# Mutating a nanobody against an Achromobacter translational repressor

The target was the cytotoxic translational repressor of a toxin-antitoxin stability system from Achromobacter.

Target sequence: MYVINWAKKAVRQLLKLPVSDQRRILGEVAKLEAFPAMHNIKALSQHQYGFRLRIGAYRVLFDVATAVRIIDVQEVKRRDDNTY

Starting nanobody, numbered sequentially along the chain: QVQLVESGGGLVQAGGSLRLSCAASGFTSSIAVVWWYRQAPGKEREWVAAIFLGGGVTWYADSVKGRFTISRDNAKNTVYLQMNSLKPEDTAVYYCNVLARVGPYDFPDYWGQGTQVTVSA

This is the structural model for those sequences.
């Protein structure tokens, strides 16, 4: 089971969103504790982050440190913000 | 059974200070995010400040930056909004909103009743 770590940048991006979206994103990100047993993630190639979690109009960009079982949530972005 | 109680509102002259409190009780799991927002008569709701309790990261609306400070007391499960250099434009009902983890993947939100802040010229 993975431990979820939130980078400061990702938290600030989350806090700018409507409360209902914050709630949904927190819940979906918590499911990454069961990584890789998920269906809405994608490994990214040629990108500064390893993975993307899709939540409606939002994308959560994260990295996985497999040896220590840590997931680093790096960014929370809307699709129209030209992310990935 | 979760309860949120705002307090600390009142009447103050411009340039004065108030400290609002949002006391949370009945939570059996961790609080994730606390927001303060405000609404003045005839105006739309405005998000004022937030704190992510896992790491203490804060956010402030531009209208209050440098004047308001959000902080927490984990021992009392209470979040504060310190409001300095108050202006008549800060007059509003102030509400706290809490996102809490109540299940593995369940983060419902809770709202307080609001506390009135009135800033006289």
């Amino acid at each position: 089971m993975y431990v979820i770590n939130w980078a400061k940048k990702a938290v600030r991006q989350l806090l700018k969103l409507p409360v209902s979206d914050q709630r949904r994103i927190l819940g979906e990100v918590a499911k990454l504790e069961a990584f890789p047993a998920m269906h809405n993630i994608k490994a990214l190639s040629q990108h500064q982050y390893g993975f993307r979690l899709r939540i409606g109009a939002y994308r959560v960009l994260f990295d996985v440190a497999t040896a220590v079982r840590i997931i680093d949530v790096q960014e929370v972005k809307r699709r129209d913000d030209n992310t990935y | 059974q979760v309860q949120l109680v705002e307090s600390g509102g009142g009447l103050v002259q411009a340039g004065g200070s108030l400290r609002l409190s949002c006391a949370a009780s009945g939570f059996t799991s961790s609080i994730a995010v606390v927001w303060w927002y405000r609404q003045a008569p005839g105006k739309e709701r405005e998000w004022v400040a937030a704190i992510f309790l896992g790491g203490g990261v804060t956010w402030y609306a531009d209208s209050v930056k440098g004047r308001f400070t959000i902080s927490r007391d984990n021992a009392k499960n209470t979040v504060y909004l310190q409001m300095n250099s108050l202006k008549p434009e800060d007059t509003a009902v102030y509400y706290c909103n809490v996102l809490a983890r109540v299940g593995p993947y369940d983060f419902p939100d809770y709202w307080g009743q609001g506390t009135q802040v009135t800033v006289s010229a």

All structures and effects on binding described here were predicted by computation, not measured.

## Round 1: Asn97Ser, Tyr105Arg, Phe107Met

The nanobody's CDR3 loop received serine in place of Asn97, arginine in place of Tyr105 and methionine in place of Phe107. Asn97 had grazed target Val19, Tyr105 had rested on target Ala30 and Lys31, and Phe107 had covered target Leu26 and Gly27.

By the model, the variant was far less likely to bind than the starting design, which remained the baseline. No reliable bound structure emerged. Alanine and glycine leave a shallow helix surface, which may suit flat rings better than flexible chains.

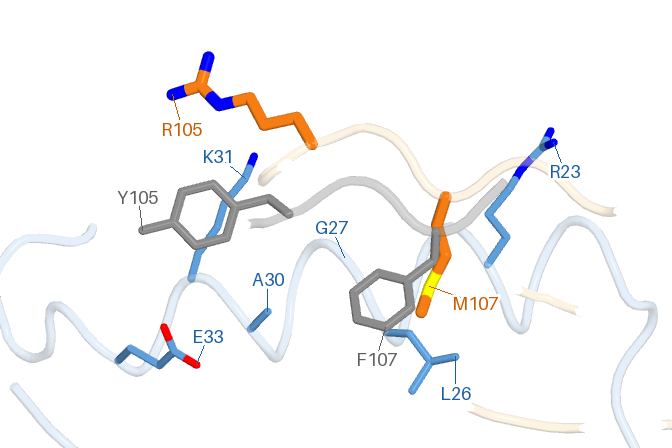
Phe107Met and Tyr105Arg are laid onto the baseline pose, with old side chains gray, new ones orange and target residues, including Leu26, Gly27, Ala30 and Lys31, blue. Dashes in these pictures mark polar contacts in a single prediction; the text follows the consensus of the predictions, so the two can differ.

## Round 2: Pro104Gly, Tyr105Ser, Pro108Gln

Glycine went in place of Pro104, serine in place of Tyr105 and glutamine in place of Pro108. The prolines had only brushed target Ala30 and Arg23, respectively, while the tyrosine lay against Ala30 and Lys31.

The combination was predicted to be strongly deleterious, and its placement was uncertain. Removing two prolines may have loosened the loop just as serine took away packing surface.

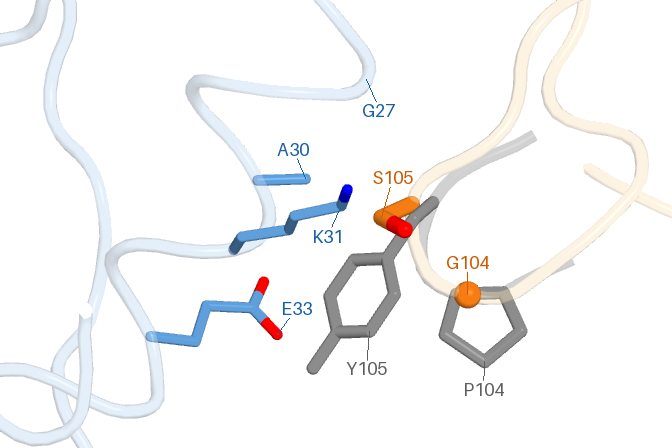
Tyr105Ser and Pro104Gly are overlaid on the baseline pose near target Ala30 and Lys31.

## Round 3: Phe52Tyr, Asn97Asp, Asp109His

This variant carried tyrosine in place of Phe52, aspartate in place of Asn97 and histidine in place of Asp109. Phe52, in CDR2, had packed against target Trp6 and Val11. Asn97 had skimmed target Val19, and Asp109 had formed a salt bridge with target Arg23.

The mutations were predicted to be damaging. No dependable complex showed why, though polar groups near hydrophobic surfaces could have been costly, as could removing Arg23's only salt-bridge partner.

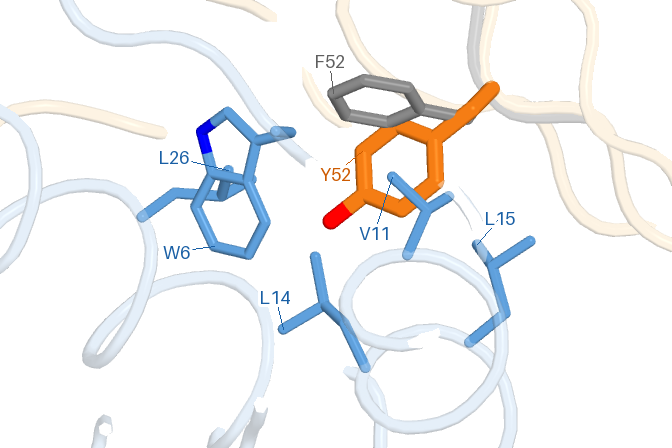
Phe52Tyr is superimposed on the baseline pose beside target Trp6, Val11 and Leu14.

## Round 4: Phe52Ile, Leu99Lys, Tyr105Trp

Isoleucine was put in place of Phe52, lysine in place of Leu99 and tryptophan in place of Tyr105. On the target, Phe52 had contacted Trp6 and Val11; Leu99 had met Val19, Gln22 and Arg23; and Tyr105 had covered Ala30 and Lys31.

Binding became much less likely, by the model, and the new contacts could not be assigned. One plausible liability was lysine's positive charge beside target Arg23.

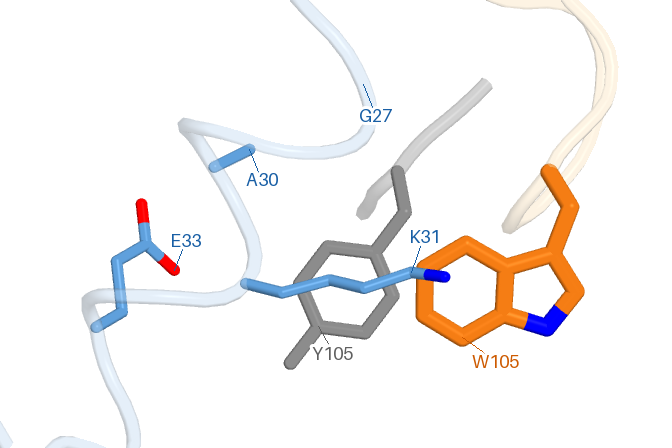
Tyr105Trp is laid onto the baseline pose by target Ala30, Lys31 and Glu33.

## Round 5: Thr58Ala, Tyr105Asn, Phe107Ser

The mutations were alanine in place of Thr58, asparagine in place of Tyr105 and serine in place of Phe107. Thr58 had scarcely reached target Arg12, whereas the two rings had covered target Leu26, Gly27, Ala30 and Lys31.

The predicted effect was deleterious, with no settled binding geometry. Small polar side chains probably could not replace the surface buried by two rings.

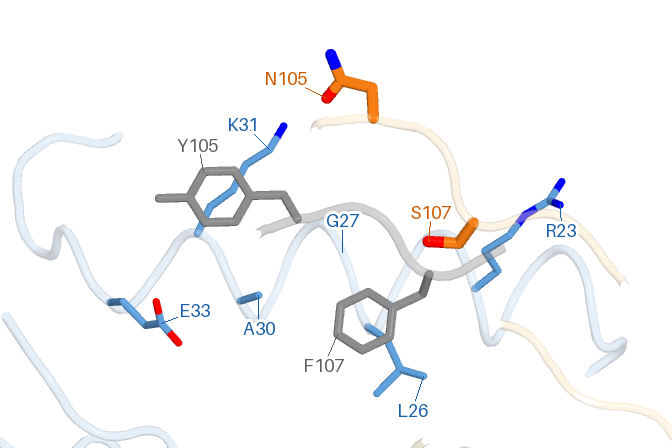
Phe107Ser and Tyr105Asn are overlaid on the baseline pose along target Leu26, Gly27, Ala30 and Lys31.

## Round 6: Pro104Val, Tyr105Phe, Phe107Ile

CDR3 took valine in place of Pro104, phenylalanine in place of Tyr105 and isoleucine in place of Phe107. The proline had bordered target Ala30, the tyrosine had met Ala30 and Lys31, and the original phenylalanine had met Leu26 and Gly27.

The model rated this variant less likely to bind and could not place it reliably. All three replacements were hydrophobic, suggesting that shape, loop conformation or the tyrosine hydroxyl also mattered.

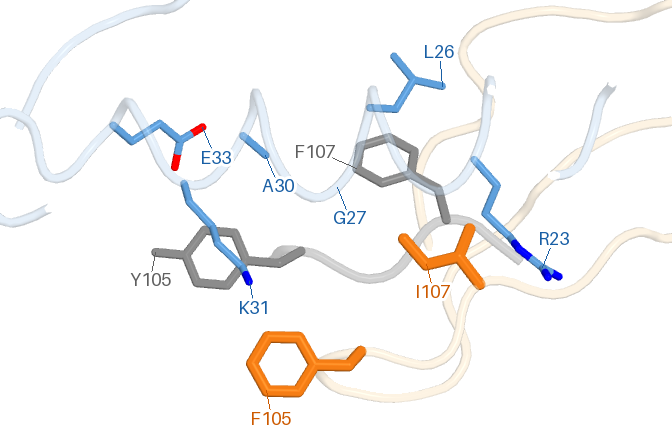
Phe107Ile and Tyr105Phe are set onto the baseline pose near target Leu26, Gly27 and Ala30.

## Round 7: Pro104Tyr, Tyr105Asp, Phe107Tyr

The same positions received tyrosine in place of Pro104, aspartate in place of Tyr105 and tyrosine in place of Phe107. Pro104 had grazed target Ala30, beside the rings lying along the target helix from Leu26 to Lys31.

The set was predicted to be severely damaging and gave no trustworthy structure. Aspartate may have sacrificed packing while bringing a negative charge near target Glu33.

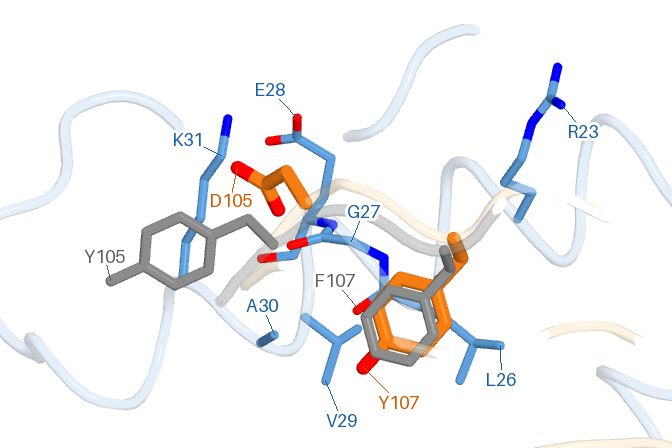
Phe107Tyr and Tyr105Asp are superimposed on the baseline pose beside target Leu26 through Lys31.

## Round 8: Thr58Asp, Arg101Leu, Phe107Glu

Aspartate stood in place of Thr58, leucine in place of Arg101 and glutamate in place of Phe107. Thr58 had brushed target Arg12, Arg101 had made a salt bridge with target Glu33, and Phe107 had covered target Leu26 and Gly27.

This nanobody was far less likely to bind, by the model. Its contacts were unresolved, but leucine could not preserve the salt bridge, and glutamate probably suited the nonpolar patch poorly.

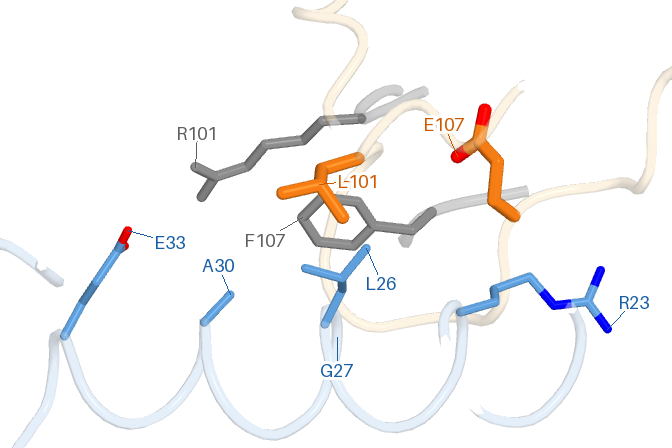
Phe107Glu and Arg101Leu are laid onto the baseline pose with target Leu26, Gly27 and Glu33.

## Round 9: Ala32Leu, Pro108Glu, Asp109Gln

This round put leucine in place of Ala32, glutamate in place of Pro108 and glutamine in place of Asp109. Ala32, in CDR1, had lightly touched target Leu26. Pro108 had skimmed target Arg23, the salt-bridge partner of Asp109.

A strongly deleterious effect was predicted, without a credible bound arrangement. Leucine may have crowded its surroundings, or the relocated acid may have failed to replace the original bridge.

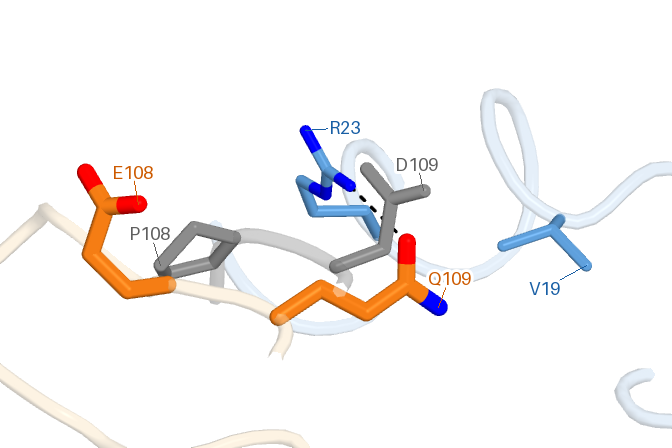
Asp109Gln and Pro108Glu are shown with target Val19 and Arg23.

## Round 10: Val57Asp, Trp59Gln, Leu99Trp

The variant had aspartate in place of Val57, glutamine in place of Trp59 and tryptophan in place of Leu99. In CDR2, Val57 had packed against target Lys8, Val11 and Arg12, and Trp59 against target Leu15 and Lys16. Leu99 had met target Val19, Gln22 and Arg23.

These mutations were predicted to be damaging, and the pose was uncertain. Despite its positive charges, the patch facing CDR2 may favor hydrophobic partners, since lysine and arginine also offer long nonpolar stems. Tryptophan may also have been too bulky at 99.

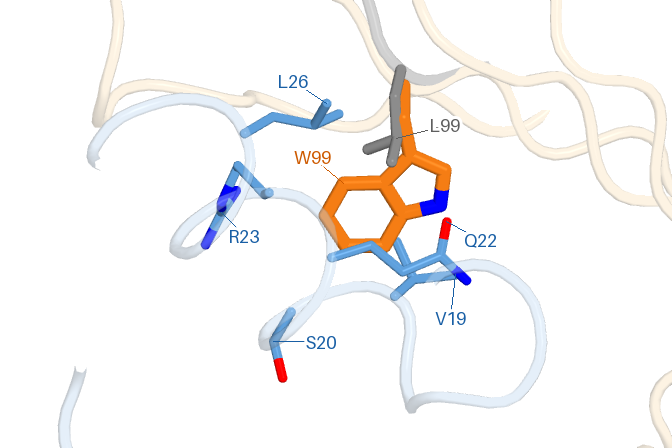
Leu99Trp is overlaid on the baseline pose among target Val19, Gln22, Arg23 and Leu26.

## Round 11: Val33Ile, Phe52Trp, Pro108Asp

Isoleucine went in place of Val33, tryptophan in place of Phe52 and aspartate in place of Pro108. Val33, in CDR1, had rested on target Leu15 and Phe52 on target Trp6 and Val11, while Pro108 had grazed target Arg23.

The combination was predicted to be highly beneficial and became the baseline. Ile33 kept the Leu15 contact, although nanobody Ala50 no longer packed there. Trp52 held both earlier partners and reached target Leu26, and Asp108 formed a salt bridge with Arg23. Fuller hydrophobic packing and the added charge pair were plausible contributors, but their shares could not be separated.

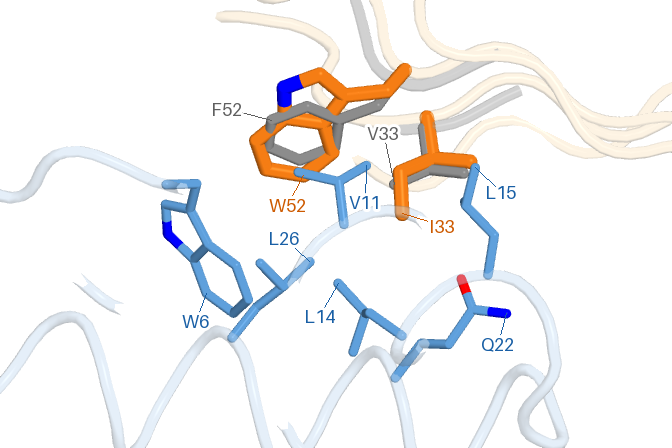
Phe52Trp and Val33Ile appear with target Trp6, Val11, Leu15 and Leu26.

## Round 12: Ile33Val, Trp52Phe, Gly103Ala

The new baseline received valine in place of Ile33, phenylalanine in place of Trp52 and alanine in place of Gly103. Ile33 had contacted target Leu15, and Trp52 target Trp6, Val11 and Leu26. Gly103 had no consistent partner.

By the model, binding was much less likely, with no convincing complex. Asp108 was still present, hinting that the larger hydrophobic residues mattered, although alanine might instead have disturbed a turn that needed glycine.

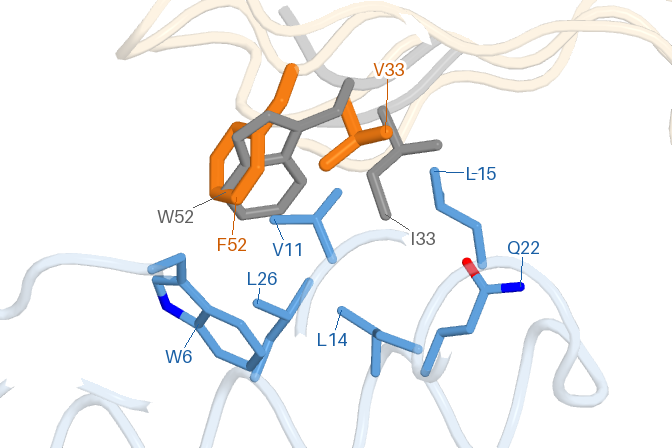
Trp52Phe and Ile33Val are drawn beside target Trp6, Val11, Leu15 and Leu26.

## Round 13: Ile33Tyr, Pro104Gly, Phe107Tyr

The mutations were tyrosine in place of Ile33, glycine in place of Pro104 and tyrosine in place of Phe107. On the target, Ile33 had met Leu15, Pro104 had brushed Ala30, and Phe107 had covered Leu26 and Gly27.

Together they were predicted to be very damaging. Without a reliable structure, crowding at 33, a looser loop and a buried hydroxyl at 107 all remained possible causes.

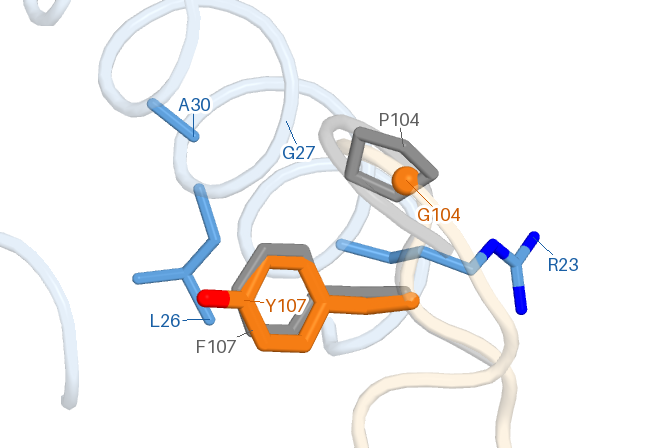
Phe107Tyr and Pro104Gly are set onto the baseline pose near target Leu26, Gly27 and Ala30.

## Round 14: Ile33Leu, Tyr105Ser, Asp108Met

Leucine was introduced in place of Ile33, serine in place of Tyr105 and methionine in place of Asp108. The old residues had, respectively, touched target Leu15, covered target Ala30 and Lys31, and paired with target Arg23.

The model judged the variant far less likely to bind and left its position unclear. Losing a ring and a salt bridge together was a likely explanation.

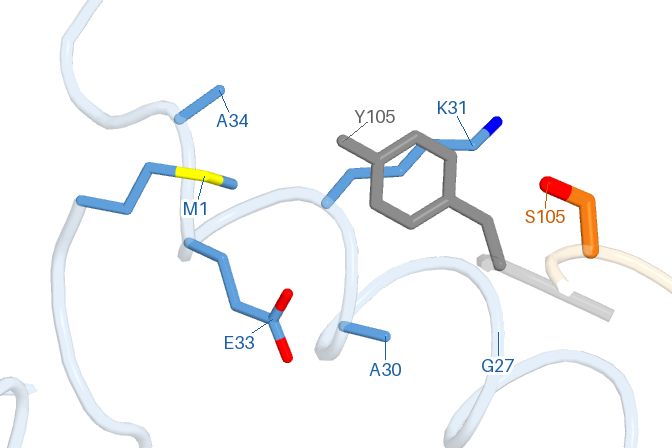
Tyr105Ser is superimposed on the baseline pose by target Ala30, Lys31 and Ala34.

## Round 15: Ala50Ile, Leu99Phe, Phe107Glu

This variant carried isoleucine in place of Ala50, phenylalanine in place of Leu99 and glutamate in place of Phe107. Ala50 had just reached target Leu15. Leu99 had packed against target Gln22, Arg23 and Leu26 in this baseline, and Phe107 against Leu26 and Gly27.

The predicted effect was strongly deleterious, and no contacts could be trusted. Glutamate again replaced a ring with a charge, while the other two residues may have been too large.

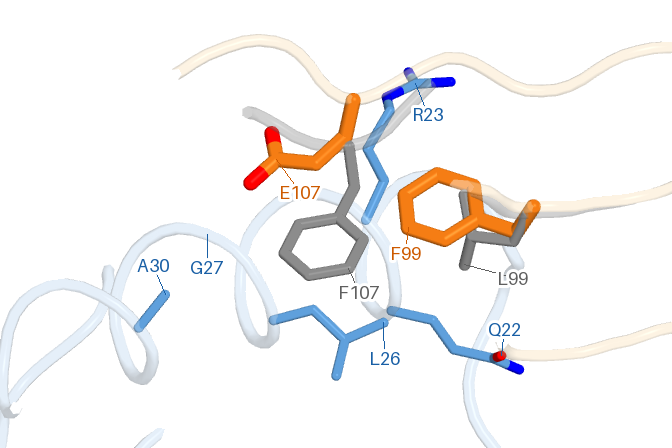
Leu99Phe and Phe107Glu are laid onto the baseline pose beside target Gln22, Arg23, Leu26 and Gly27.

## Round 16: Trp35Tyr, Gly55Ile, Asp109Gln

Tyrosine stood in place of Trp35, isoleucine in place of Gly55 and glutamine in place of Asp109. Trp35, in CDR1, had packed against target Val19 and Gln22, hydrogen-bonding to the latter. Gly55, in CDR2, had lacked a stable contact, and Asp109 had paired with target Arg23.

Predicted to be highly advantageous, these mutations were carried forward as the baseline. Tyr35 preserved the packing and hydrogen bond, and Ile55 added contacts with target Lys8 and Val11. Gln109 only grazed Val19, on which framework Trp47 no longer rested. Elsewhere, Trp52 reached target Leu14, and the Phe107 backbone gained a hydrogen bond to Arg23.

The added packing may have helped, and the lost salt bridge was perhaps affordable because Asp108 still paired with Arg23.

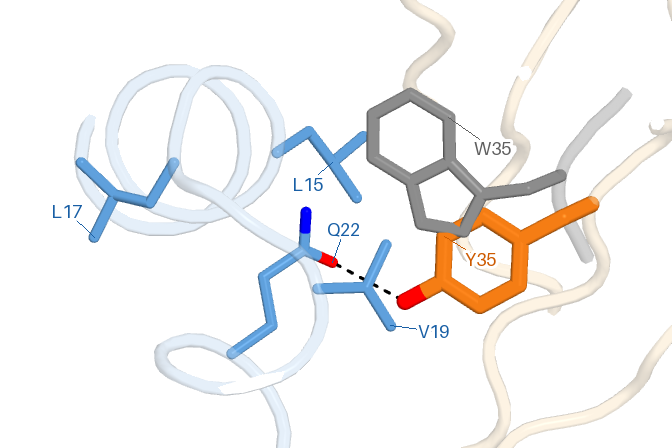
Trp35Tyr is shown with target Leu15, Val19 and Gln22.

## Round 17: Leu99Ile, Phe107Ile, Asp108Glu

CDR3 took isoleucine in place of both Leu99 and Phe107, and glutamate in place of Asp108. These had engaged target Arg23 through packing, a backbone hydrogen bond and a salt bridge, respectively. Leu99 had also met target Gln22 and Leu26, and Phe107 target Leu26 and Gly27.

The variant was much less likely to bind, by the model, and lacked a dependable pose. Charge and hydrophobic character were conserved, so side-chain shape and length probably mattered.

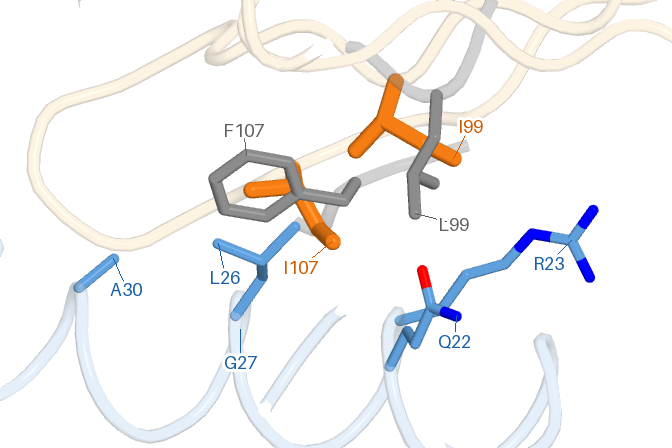
Phe107Ile and Leu99Ile appear beside target Gln22, Arg23, Leu26 and Gly27.

## Round 18: Tyr35Trp, Trp52Phe, Leu53Ala

Tryptophan went in place of Tyr35, phenylalanine in place of Trp52 and alanine in place of Leu53. Tyr35 had engaged target Val19 and Gln22, and Trp52 target Trp6, Val11, Leu14 and Leu26. Leu53 had no persistent contact.

The set was predicted to be deleterious and was not kept. Trp35 retained the Gln22 hydrogen bond and added target Leu15, but Phe52 lost Leu14 and Leu26. Nanobody Ile33 gained packing with Leu26, as did Trp47 and Gln109 with Val19, while Val57 lost target Arg12 and Trp59 lost target Lys16. As in round 12, the smaller ring at 52 was a plausible cause, though not an isolated one.

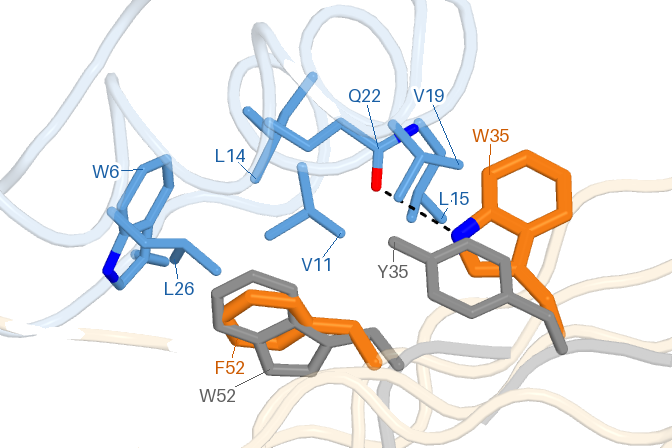
Trp52Phe and Tyr35Trp are drawn with target Trp6, Val11, Leu14, Gln22 and Leu26.

## The resulting design

The best design came from round 16 and was far more likely to bind than the start, by the model. It combined Ile33, Trp52 and Asp108 with Tyr35, Ile55 and Gln109, and its interface was predicted with confidence.

Final sequence: QVQLVESGGGLVQAGGSLRLSCAASGFTSSIAIVYWYRQAPGKEREWVAAIWLGIGVTWYADSVKGRFTISRDNAKNTVYLQMNSLKPEDTAVYYCNVLARVGPYDFDQYWGQGTQVTVSA

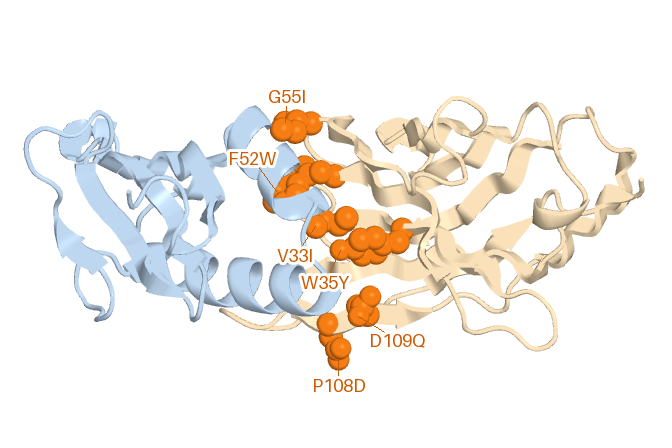
The whole final complex shows the target in pale blue, the nanobody in pale orange and side chains that differ from the start as orange spheres.

## What the predictions favored

The predictions favored broad hydrophobic coverage of a mostly helical site. Tryptophan at nanobody position 52 spanned target Trp6, Val11, Leu14 and Leu26. Branched aliphatic residues at 33, 55 and 57, with tryptophan at 59, covered the target's face from Lys8 to Lys16. In CDR3, the favored set was leucine at 99, tyrosine at 105 over target Ala30 and Lys31, and phenylalanine at 107 over target Leu26 and Gly27.

Polar anchors completed the preferred interface: a hydrogen-bonding aromatic residue at 35 for target Gln22, arginine at 101 for target Glu33, and aspartate at 108 plus the backbone at 107 for target Arg23. With Asp108 present, a second acid at 109 appeared dispensable.

The predictions disfavored combinations that put charged or small polar residues at packing positions, or that left Arg23 without an aspartate. Every variant altering Leu99, Tyr105 or Phe107 fared worse, even with conservative replacements. Because mutations always came in threes, these preferences applied more firmly to the combinations than to any single residue.